How a two-helix minibinder meets an HNH endonuclease family protein

How do you grip a surface that is greasy in one spot and charged in the next? That is the problem posed by this site on an HNH endonuclease family protein from Lactococcus lactis. Its strands offer the oily side chains Leu86, Ile88 and Tyr131, but also the acid Glu129 and the base Lys132. A loop from Asp89 to Val94 puts two acids beside an exposed aromatic ring, Phe91. Farther along, Asn134 sits in a polar loop, and Leu140 and Leu141 form a greasy patch on a helix. A binder has to match each of these neighborhoods with a suitable side chain.

The target chain reads: MKTRRKKIIKKDGSTELSYEELILSSKGVQHSKLVHRLVAQAFIENPENKPEVNHLDEDKGNNRVENLEWGTRVERSAKAQSQAILSIDEFGTVEKIYSSMNEGGPDGYTRSSISYVLSGKRKKYKDLEWYKINNNVYSLLTGKY

The binder is a minibinder of two helices joined by a short loop. Its first version, our first baseline, reads: QSLKKLREILAEEIRQMLKQIQKNNGNMSYAQAKRLLKLMELQAEIQKEIEEEEEEEEEEEEEQ

In silico complex, binder last:
């Protein structure tokens, strides 16, 4: 059984690895299946027939069943819009506190690159460390509710 | 200097708290959140003091 992950170069010049793919041959034709989908289909009930499988830690290579959930594109986008984050510089000084991963976009911070740091695949993005915080922590730190 | 050493100690404590929050899916207790806020405020004050000291040192060197 053979799997692969491809290196993807983003518009901001950063890199990430693709979803893990299982390479199959049938009747002389190669095709691929997404490993995380196969794991979810085998082990996770989907009574609402949701079309997508999400990685809870946002690490596309962590296909353990406990790290997967069925979901929709809308739910994933809404979660990214609601996930509060915080960045610190090399001296430990807080640079930004955002209410969502998308809020950094106007400041030049892409959601996908931040997500890569938050998943632990990368230590820093644009010389900043990035951390998840929940909305209650965000409200306390910023005074916004 | 002692301010820079304190800055380093506080930076590591802040990082440890933030890493612990990440292990808990971004959750922390109210008491822990208040402690983090106090550490962040102290860190910002210390960084400001260090920057002021470095600015004063640069002005003294230029006046010679």
């Amino acid at each position: 059984m053979k799997t692969r992950r491809k290196k993807i170069i983003k518009k901001d010049g950063s890199t990430e690895l693709s979803y893990e793919e299982l390479i199959l041959s049938s009747k002389g034709v190669q095709h691929s299946k997404l490993v995380h989908r196969l794991v979810a289909q085998a082990f996770i009930e989907n009574p609402e027939n949701k079309p997508e499988v999400n990685h809870l830690d946002e690490d596309k290579g962590n296909n353990r069943v406990e790290n997967l959930e069925w979901g929709t594109r809308v739910e994933r986008s809404a979660k990214a819009q609601s996930q509060a984050i915080l960045s610190i510089d090399e001296f430990g000084t807080v640079e930004k506190i955002y209410s969502s991963m998308n809020e950094g976009g106007p400041d030049g911070y892409t959601r996908s690159s931040i997500s890569y740091v938050l998943s632990g695949k990368r230590k820093k993005y644009k010389d900043l460390e990035w951390y998840k915080i929940n909305n209650n922590v965000y409200s306390l730190l910023t005074g916004k509710y | 200097q002692s301010l820079k050493k304190l800055r380093e100690i506080l930076a590591e404590e802040i990082r440890q708290m933030l890493k612990q929050i990440q292990k808990n899916n971004g959750n922390m207790s109210y008491a822990q959140a208040k402690r983090l806020l106090k550490l962040m405020e102290l860190q910002a004050e210390i960084q400001k003091e260090i920057e002021e000291e470095e600015e004063e040192e640069e002005e003294e060197e230029e006046e010679q």

Every structure and every binding effect described here is a computed prediction, not an experimental finding. Each mutant is compared with the best design so far.

A11K+Q22T, both in helix 1, would impair recognition of the target: true or not? Not true; recognition is predicted to stay steady, and the baseline is kept. Ala11 only grazes the target's Phe91 and Gly92. Lys11 reaches farther, hydrogen-bonding to the backbone of Glu90 and resting on Glu90, Phe91 and Gly92. In the same model, however, the binder's Arg15 loses its own bond to Glu90's backbone. At position 22, Gln lies on Tyr131 and bonds to the backbone of Lys132; Thr keeps that bond but leaves the ring. Gains and losses may simply offset each other.

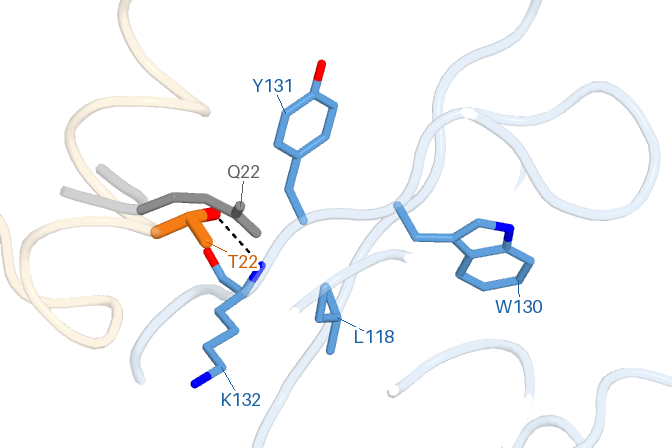
Close-up of Q22T, with the old side chain gray, the new one orange and the target's Leu118, Trp130, Tyr131 and Lys132 blue. Each close-up shows one of several predicted models, with close polar atoms joined by dashes; the text counts only contacts that most of the models share.

Is it true, as a colleague thinks, that the Y30F+Q43M mutant, with both swaps in helix 2, binds the target more poorly than the baseline? No, binding is predicted to be comparable, so the baseline stands. Tyr30 rests on the target's Leu140, and Phe30 touches it only lightly. Gln43 bonds to the backbone of Phe91 and lies on Gly92; Met43 keeps the contact with Gly92 but cannot replace the hydrogen bond. Arg15 gains contact with Ile88, which may help make up the difference.

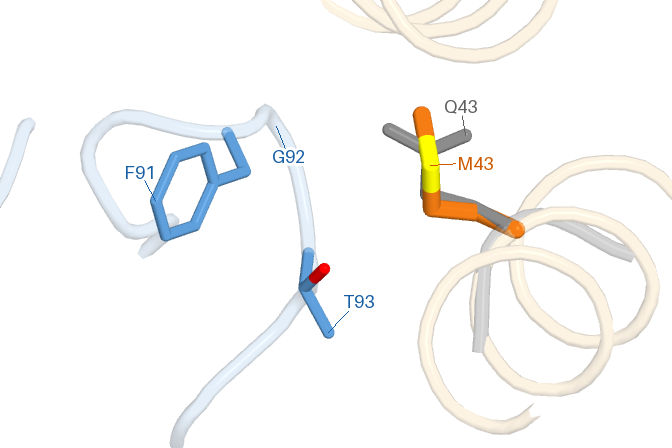
Close-up of Q43M beside the target's Phe91, Gly92 and Thr93, with the old binder laid onto the new pose.

What consequence does R15D+M40Y have for the binding of the binder to the target? Binding is predicted to become far weaker, and neither swap is kept. In the baseline, Arg15 of helix 1 forms a salt bridge with the target's Glu129 and bonds to the backbone of Glu90. Met40 of helix 2 fills a greasy pocket made by Leu86, Val94 and Leu141. The mutant has no reliable modelled pose, so its new contacts can't be read. Asp15 would set a negative charge against Glu129, a likely source of repulsion, but the share due to Tyr40 stays unknown.

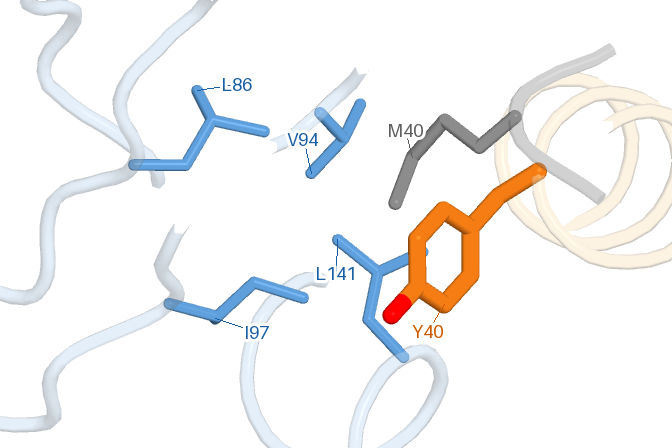
Close-up of M40Y beside the target's Leu86, Val94, Ile97 and Leu141.

R15K+G26N+L36M+M40V would impair recognition of the target: true or not? True, recognition is predicted to be greatly impaired, and the baseline stays. Arg15 again gives up its place by Glu129, this time to another positive residue. Gly26, in the loop between the helices, shares a backbone-to-backbone hydrogen bond with the target's Asn134. Leu36 in helix 2 makes slight contact with Leu141, and Met40 fills its oily pocket. The mutant's pose is too uncertain to show what becomes of these contacts. Since Lys keeps the charge of Arg, charge alone does not explain the drop, and four swaps at once hide the culprit.

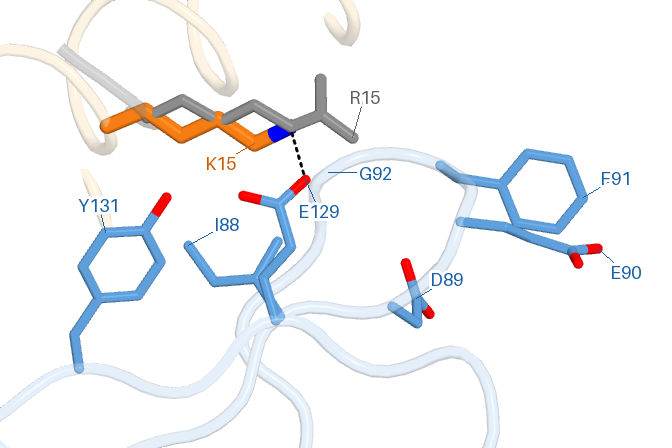
Close-up of R15K beside the target's Ile88, Asp89, Glu90, Phe91, Gly92, Glu129 and Tyr131.

Is it true, as a colleague thinks, that the L18W+Q22Y mutant, changed twice in helix 1, binds the target more poorly than the baseline? Yes, your colleague is right, as far as the prediction goes: binding is weaker, and the baseline is kept. Leu18 sits among the target's Leu86, Ile88 and Tyr131, while Gln22 lies on Tyr131 and bonds to the backbone of Lys132. Trp and Tyr are both much bulkier, and may be too large for these places. With no dependable pose for the mutant, that remains an inference, and the two swaps can't be separated.

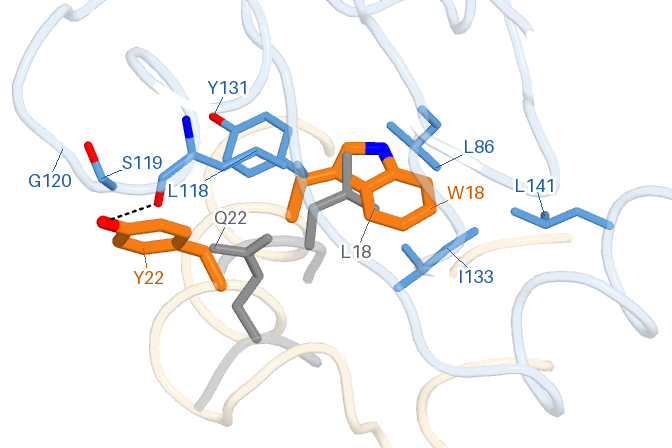
Close-up of L18W and Q22Y beside the target's Leu86, Leu118, Ser119, Gly120, Tyr131, Ile133 and Leu141.

What consequence does Q22T+L37K have for the binding of the binder to the target? Binding is predicted to become stronger, and both swaps join the baseline. Thr22 in helix 1 now only skims Tyr131 and Lys132, less contact than Gln22 had. In helix 2, Leu37 rests on the target's Leu141. Lys37 covers both Leu140 and Leu141 and adds a hydrogen bond to the backbone of Leu140. A long side chain with a charged tip can do both jobs, which may explain the gain. The new contacts point to position 37, but this mutant doesn't isolate it.

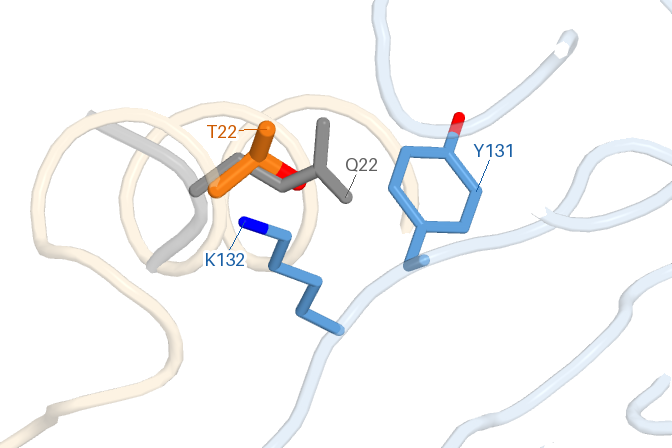
Close-up of Q22T beside the target's Tyr131 and Lys132, with the old binder laid onto the new pose.

R7Y+R15Y+M28Y+K34A would impair recognition of the target: true or not? True, recognition is predicted to be greatly impaired, and none of the four is carried forward. Arg7, near the start of helix 1, lies on Phe91. Arg15 holds Glu129 and the backbone of Glu90. Met28, in the loop, rests on Val137, and Lys34 in helix 2 comes only lightly against Leu140. The mutant removes three positive charges, two of them from the side facing the target's acidic loop, which probably hurts. The model gives no trustworthy pose to show more.

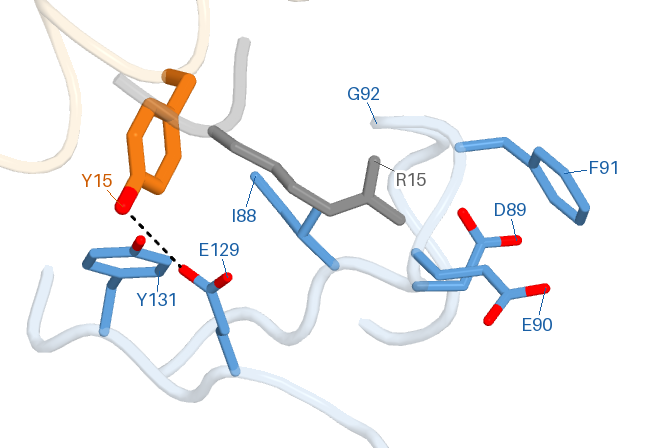
Close-up of R15Y beside the target's Ile88, Asp89, Glu90, Phe91, Gly92, Glu129 and Tyr131.

Is it true, as a colleague thinks, that the K19Q+Q43D mutant binds the target more poorly than the baseline? Yes, and the predicted loss is large, so the baseline stays. In helix 1, position 19 just brushes Tyr131 with either residue. In helix 2, Gln43 bonds to the backbone of Phe91, whereas Asp43 bonds to Thr93 instead. Arg7 also leaves Phe91 for Thr93, and Lys37 and Met40 each lose a contact, though Ala33 and Leu36 gain one. Asp43 places a negative charge near a loop that already carries Asp89 and Glu90, a plausible reason for the drop.

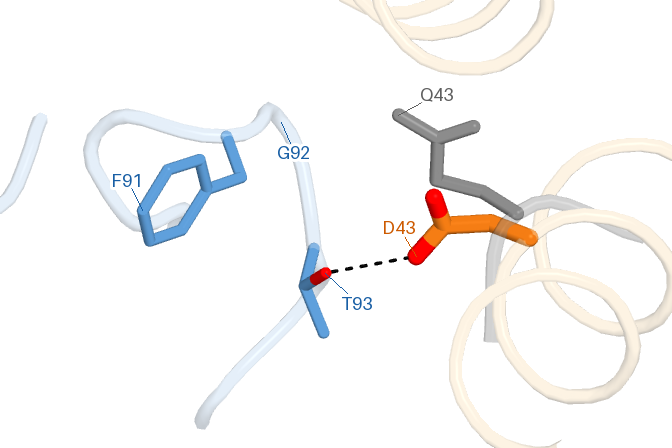
Close-up of Q43D beside the target's Phe91, Gly92 and Thr93.

What consequence does R7I+K34D+Q43E+Q47H have for the binding of the binder to the target? Binding is predicted to become far weaker, and the baseline is unchanged. Arg7 lies on Phe91, Lys34 grazes Leu140, Gln43 bonds to the backbone of Phe91, and Gln47, farther along helix 2, makes slight contact with Phe91 and Thr93. The mutant strips away two positive charges and adds two negative ones, a poor match for a site with acids at Asp89, Glu90 and Glu129. No clear pose emerges, so the effect of His47 can't be judged here.

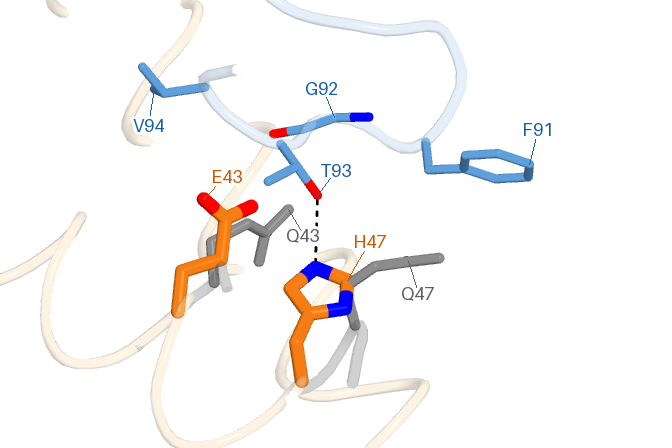
Close-up of Q43E and Q47H beside the target's Phe91, Gly92, Thr93 and Val94.

L6K+A11K+M40I+Q47H would impair recognition of the target: true or not? Not true; recognition is predicted to improve, and all four swaps enter the baseline. Position 6 has no steady contact before or after. Lys11 bonds to the backbone of Glu90 and rests on Glu90, Phe91 and Gly92, while Arg15 gives up its bond to Glu90. Ile40 keeps Val94 and Leu141 but drops Leu86. His47 lies more fully on Phe91 and Thr93 than Gln47 did. Positive charge beside the acidic loop and an aromatic ring near Phe91 both suit the site, though the credit can't be divided.

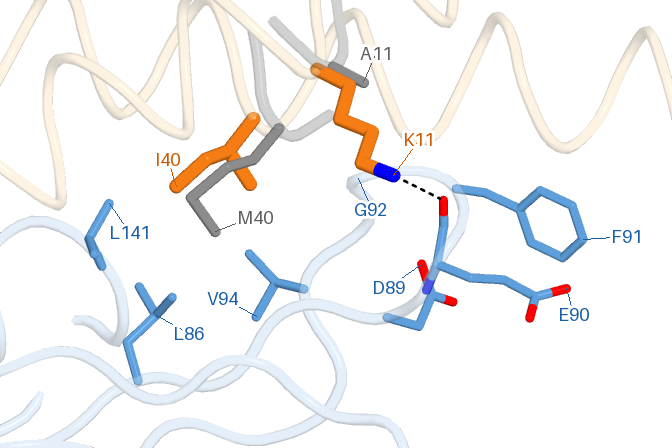
Close-up of M40I and A11K beside the target's Leu86, Asp89, Glu90, Phe91, Gly92, Val94 and Leu141.

Is it true, as a colleague thinks, that the R7F+K19I+I21R+N27V mutant binds the target more poorly than the baseline? Yes, by a wide margin in the prediction, and the baseline is kept. Phe7 only skims Phe91 and Thr93, where Arg7 lay firmly on Phe91. Ile19 gains a contact with Tyr131, but Arg21 loses the slight touch Ile21 had with Lys132 and Ile133. Val27, in the loop, still grazes Asn134. Lys11 loses its bond to Glu90 as well. Arg21 would bring positive charge toward Lys132, which may add repulsion, but four swaps are mixed here.

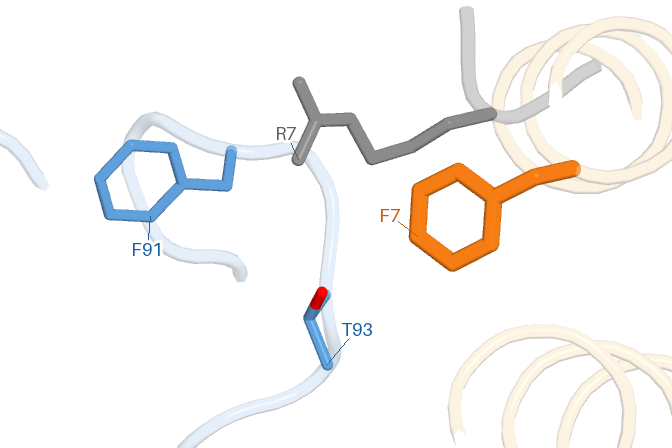
Close-up of R7F beside the target's Phe91 and Thr93.

What consequence does Y30H+I50V have for the binding of the binder to the target? None is predicted; binding is about unchanged, and the baseline stands. At the start of helix 2, His30 rests on the target's Leu140 just as Tyr30 did. Position 50, farther down the same helix, has no steady contact with either residue. Gly26 loses a backbone hydrogen bond to Asn134, without a visible cost in the ranking. Both rings offer a flat face to Leu140, which may be why the swap is tolerated.

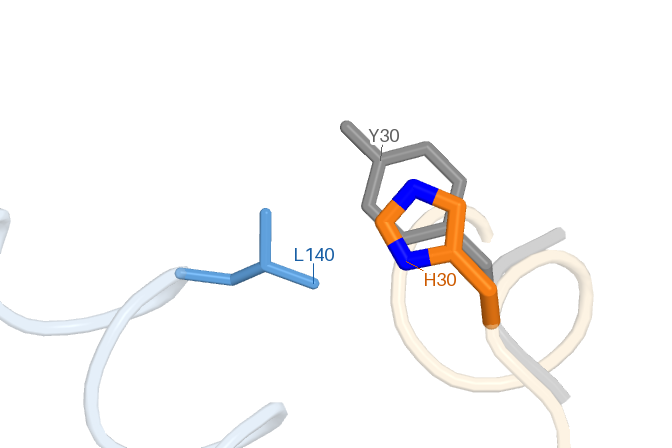
Close-up of Y30H beside the target's Leu140.

K34M+E62P would impair recognition of the target: true or not? Not true; recognition is predicted to stay steady, and the baseline is kept. Met34, in helix 2, rests more fully on Leu140 than Lys34 did, as suits an oily side chain. In exchange, Lys37 loses its hydrogen bond to the backbone of Leu140. Position 62, near the far end of the helix, has no steady contact before or after. The gain and the loss around Leu140 may roughly cancel.

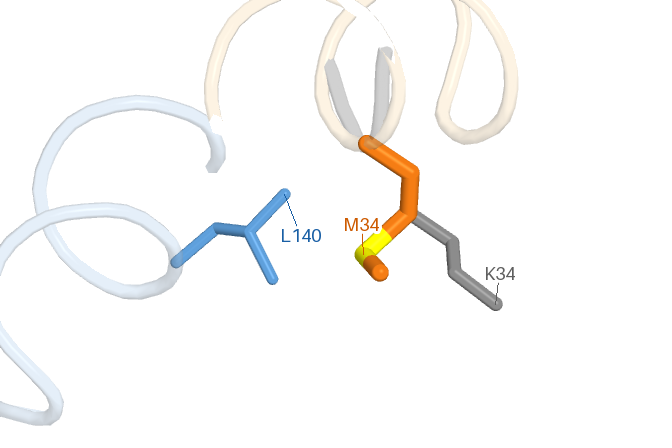
Close-up of K34M beside the target's Leu140.

Is it true, as a colleague thinks, that the G26F+Y30H mutant binds the target more poorly than the baseline? No, it is predicted to bind more strongly, and both swaps are carried forward. Phe26, in the loop, keeps one backbone hydrogen bond to Asn134 but loses the second, and its ring has no reported contact of its own. The change appears next door: Ile21 of helix 1 now rests on Lys132, Ile133 and Asn134. His30 lightly touches Asn136 and Leu140. Since Y30H made no difference beside I50V, the gain points toward G26F, without proving it. Perhaps the large oily ring steadies the loop.

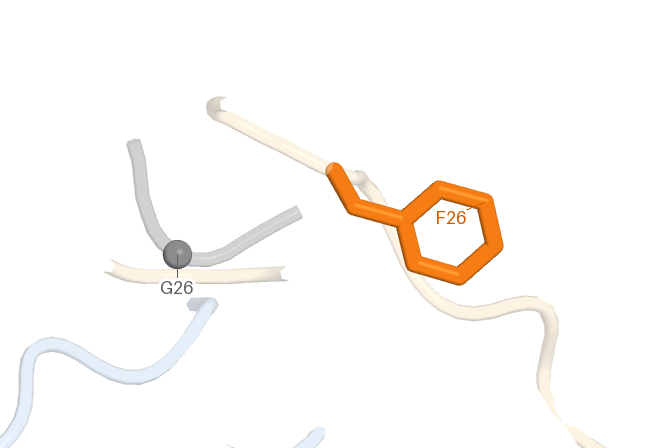
Close-up of G26F, with the old binder laid onto the new pose; no target residue is close enough to be drawn.

What consequence does F26G+K34M have for the binding of the binder to the target? Binding is predicted to become weaker, and the baseline stays. Gly26 regains its second backbone hydrogen bond to Asn134, yet Ile21 loses Lys132, Ile133 and Asn134 together. Met34 rests on Leu140 as Lys34 does. Since K34M was harmless beside E62P in an earlier baseline, the loss again points toward position 26, where the bulky ring seems to be worth more than the extra bond.

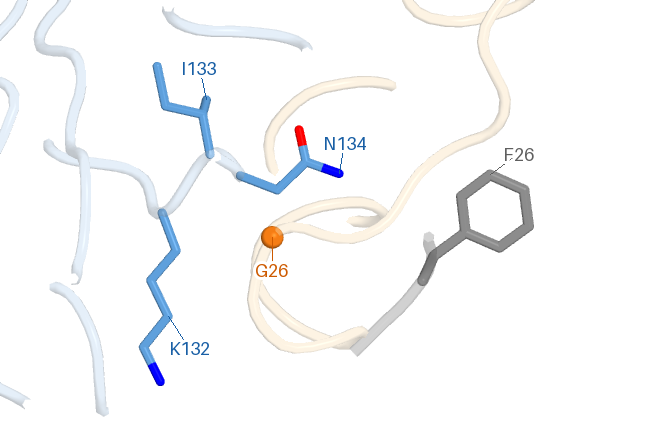
Close-up of F26G beside the target's Lys132, Ile133 and Asn134, with the old binder laid onto the new pose.

I14V+I21Y+K37Y+H47I would impair recognition of the target: true or not? True, recognition is predicted to be greatly impaired, and none of the swaps is kept. Ile14 merely grazes Gly92, but the other three positions do real work: Ile21 on Lys132, Ile133 and Asn134, Lys37 on Leu140 and Leu141, and His47 on Phe91 and Thr93. Tyr21 is much larger than Ile and may not fit. The mutant lacks a dependable pose, so the contacts can't settle which swap matters most.

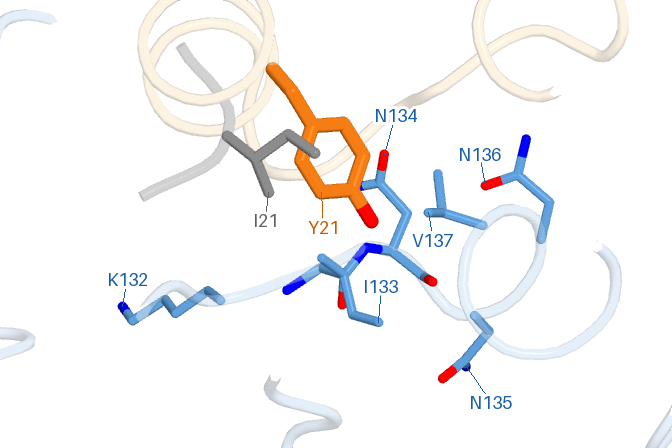
Close-up of I21Y beside the target's Lys132, Ile133, Asn134, Asn135, Asn136 and Val137, with the variant laid onto the earlier design's pose.

Is it true, as a colleague thinks, that the R15M+L18M+K34R+Q43H mutant binds the target more poorly than the baseline? Yes, the prediction agrees: binding is weaker, and the baseline is unchanged. Met15 still rests on Ile88 and gains Tyr131, but an uncharged side chain cannot keep the salt bridge with Glu129. Met18, Arg34 and His43 hold the contacts of the residues they replace. Ile21 loses Lys132 and Asn134, and Thr22 loses Leu118. The missing charge at position 15 is the clearest suspect, though not an isolated one.

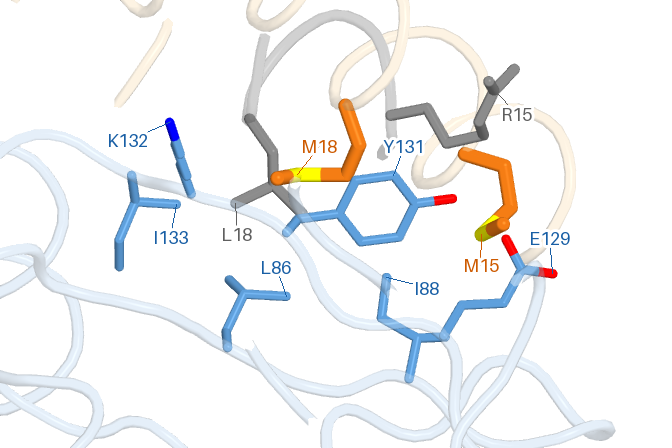
Close-up of L18M and R15M beside the target's Leu86, Ile88, Glu129, Tyr131, Lys132 and Ile133.

That was the last mutant. The best design is therefore the baseline that took in G26F+Y30H, on top of Q22T+L37K and L6K+A11K+M40I+Q47H. It is predicted to bind far better than the starting design, and its modelled interface is confident.

The final binder reads: QSLKKKREILKEEIRQMLKQITKNNFNMSHAQAKRLKKLIELQAEIHKEIEEEEEEEEEEEEEQ

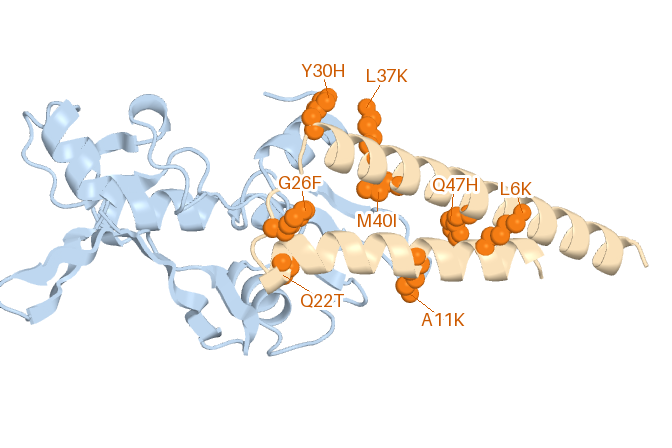
The whole final complex, with the target pale blue, the binder pale orange and the side chains that differ from the start shown as orange spheres.

So what does this target want from a binder? Beside the acids, the predictions favor positive charge. Arg15 pairs with Glu129, and every mutant that replaced it, with Asp, Lys, Tyr or Met, ranked lower, always in company with other swaps. Arg7 on Phe91 shows the same pattern with Tyr, Ile and Phe. Lys11 suits the backbone of Glu90. At position 43, Gln reaches the backbone of Phe91; Met was tolerated, but both mutants with an acid there fell far, so acids are best avoided. His47 adds contact with Phe91 and Thr93.

The greasy patches favor oily side chains of moderate size: Leu18 toward Leu86 and Tyr131, Ile21 toward Lys132 and Ile133, and Ile40 toward Val94 and Leu141. Larger aromatic residues at these three positions appeared only in mutants that ranked lower. Over Leu140 and Leu141, a long Lys37 seems to serve well, while position 30 accepts Tyr, Phe or His. In the loop, Phe26 looks favorable even without touching the target itself, perhaps by helping Ile21 settle. Most of these swaps were tried in groups, so each lesson is a good first guess for a new design, not a settled rule.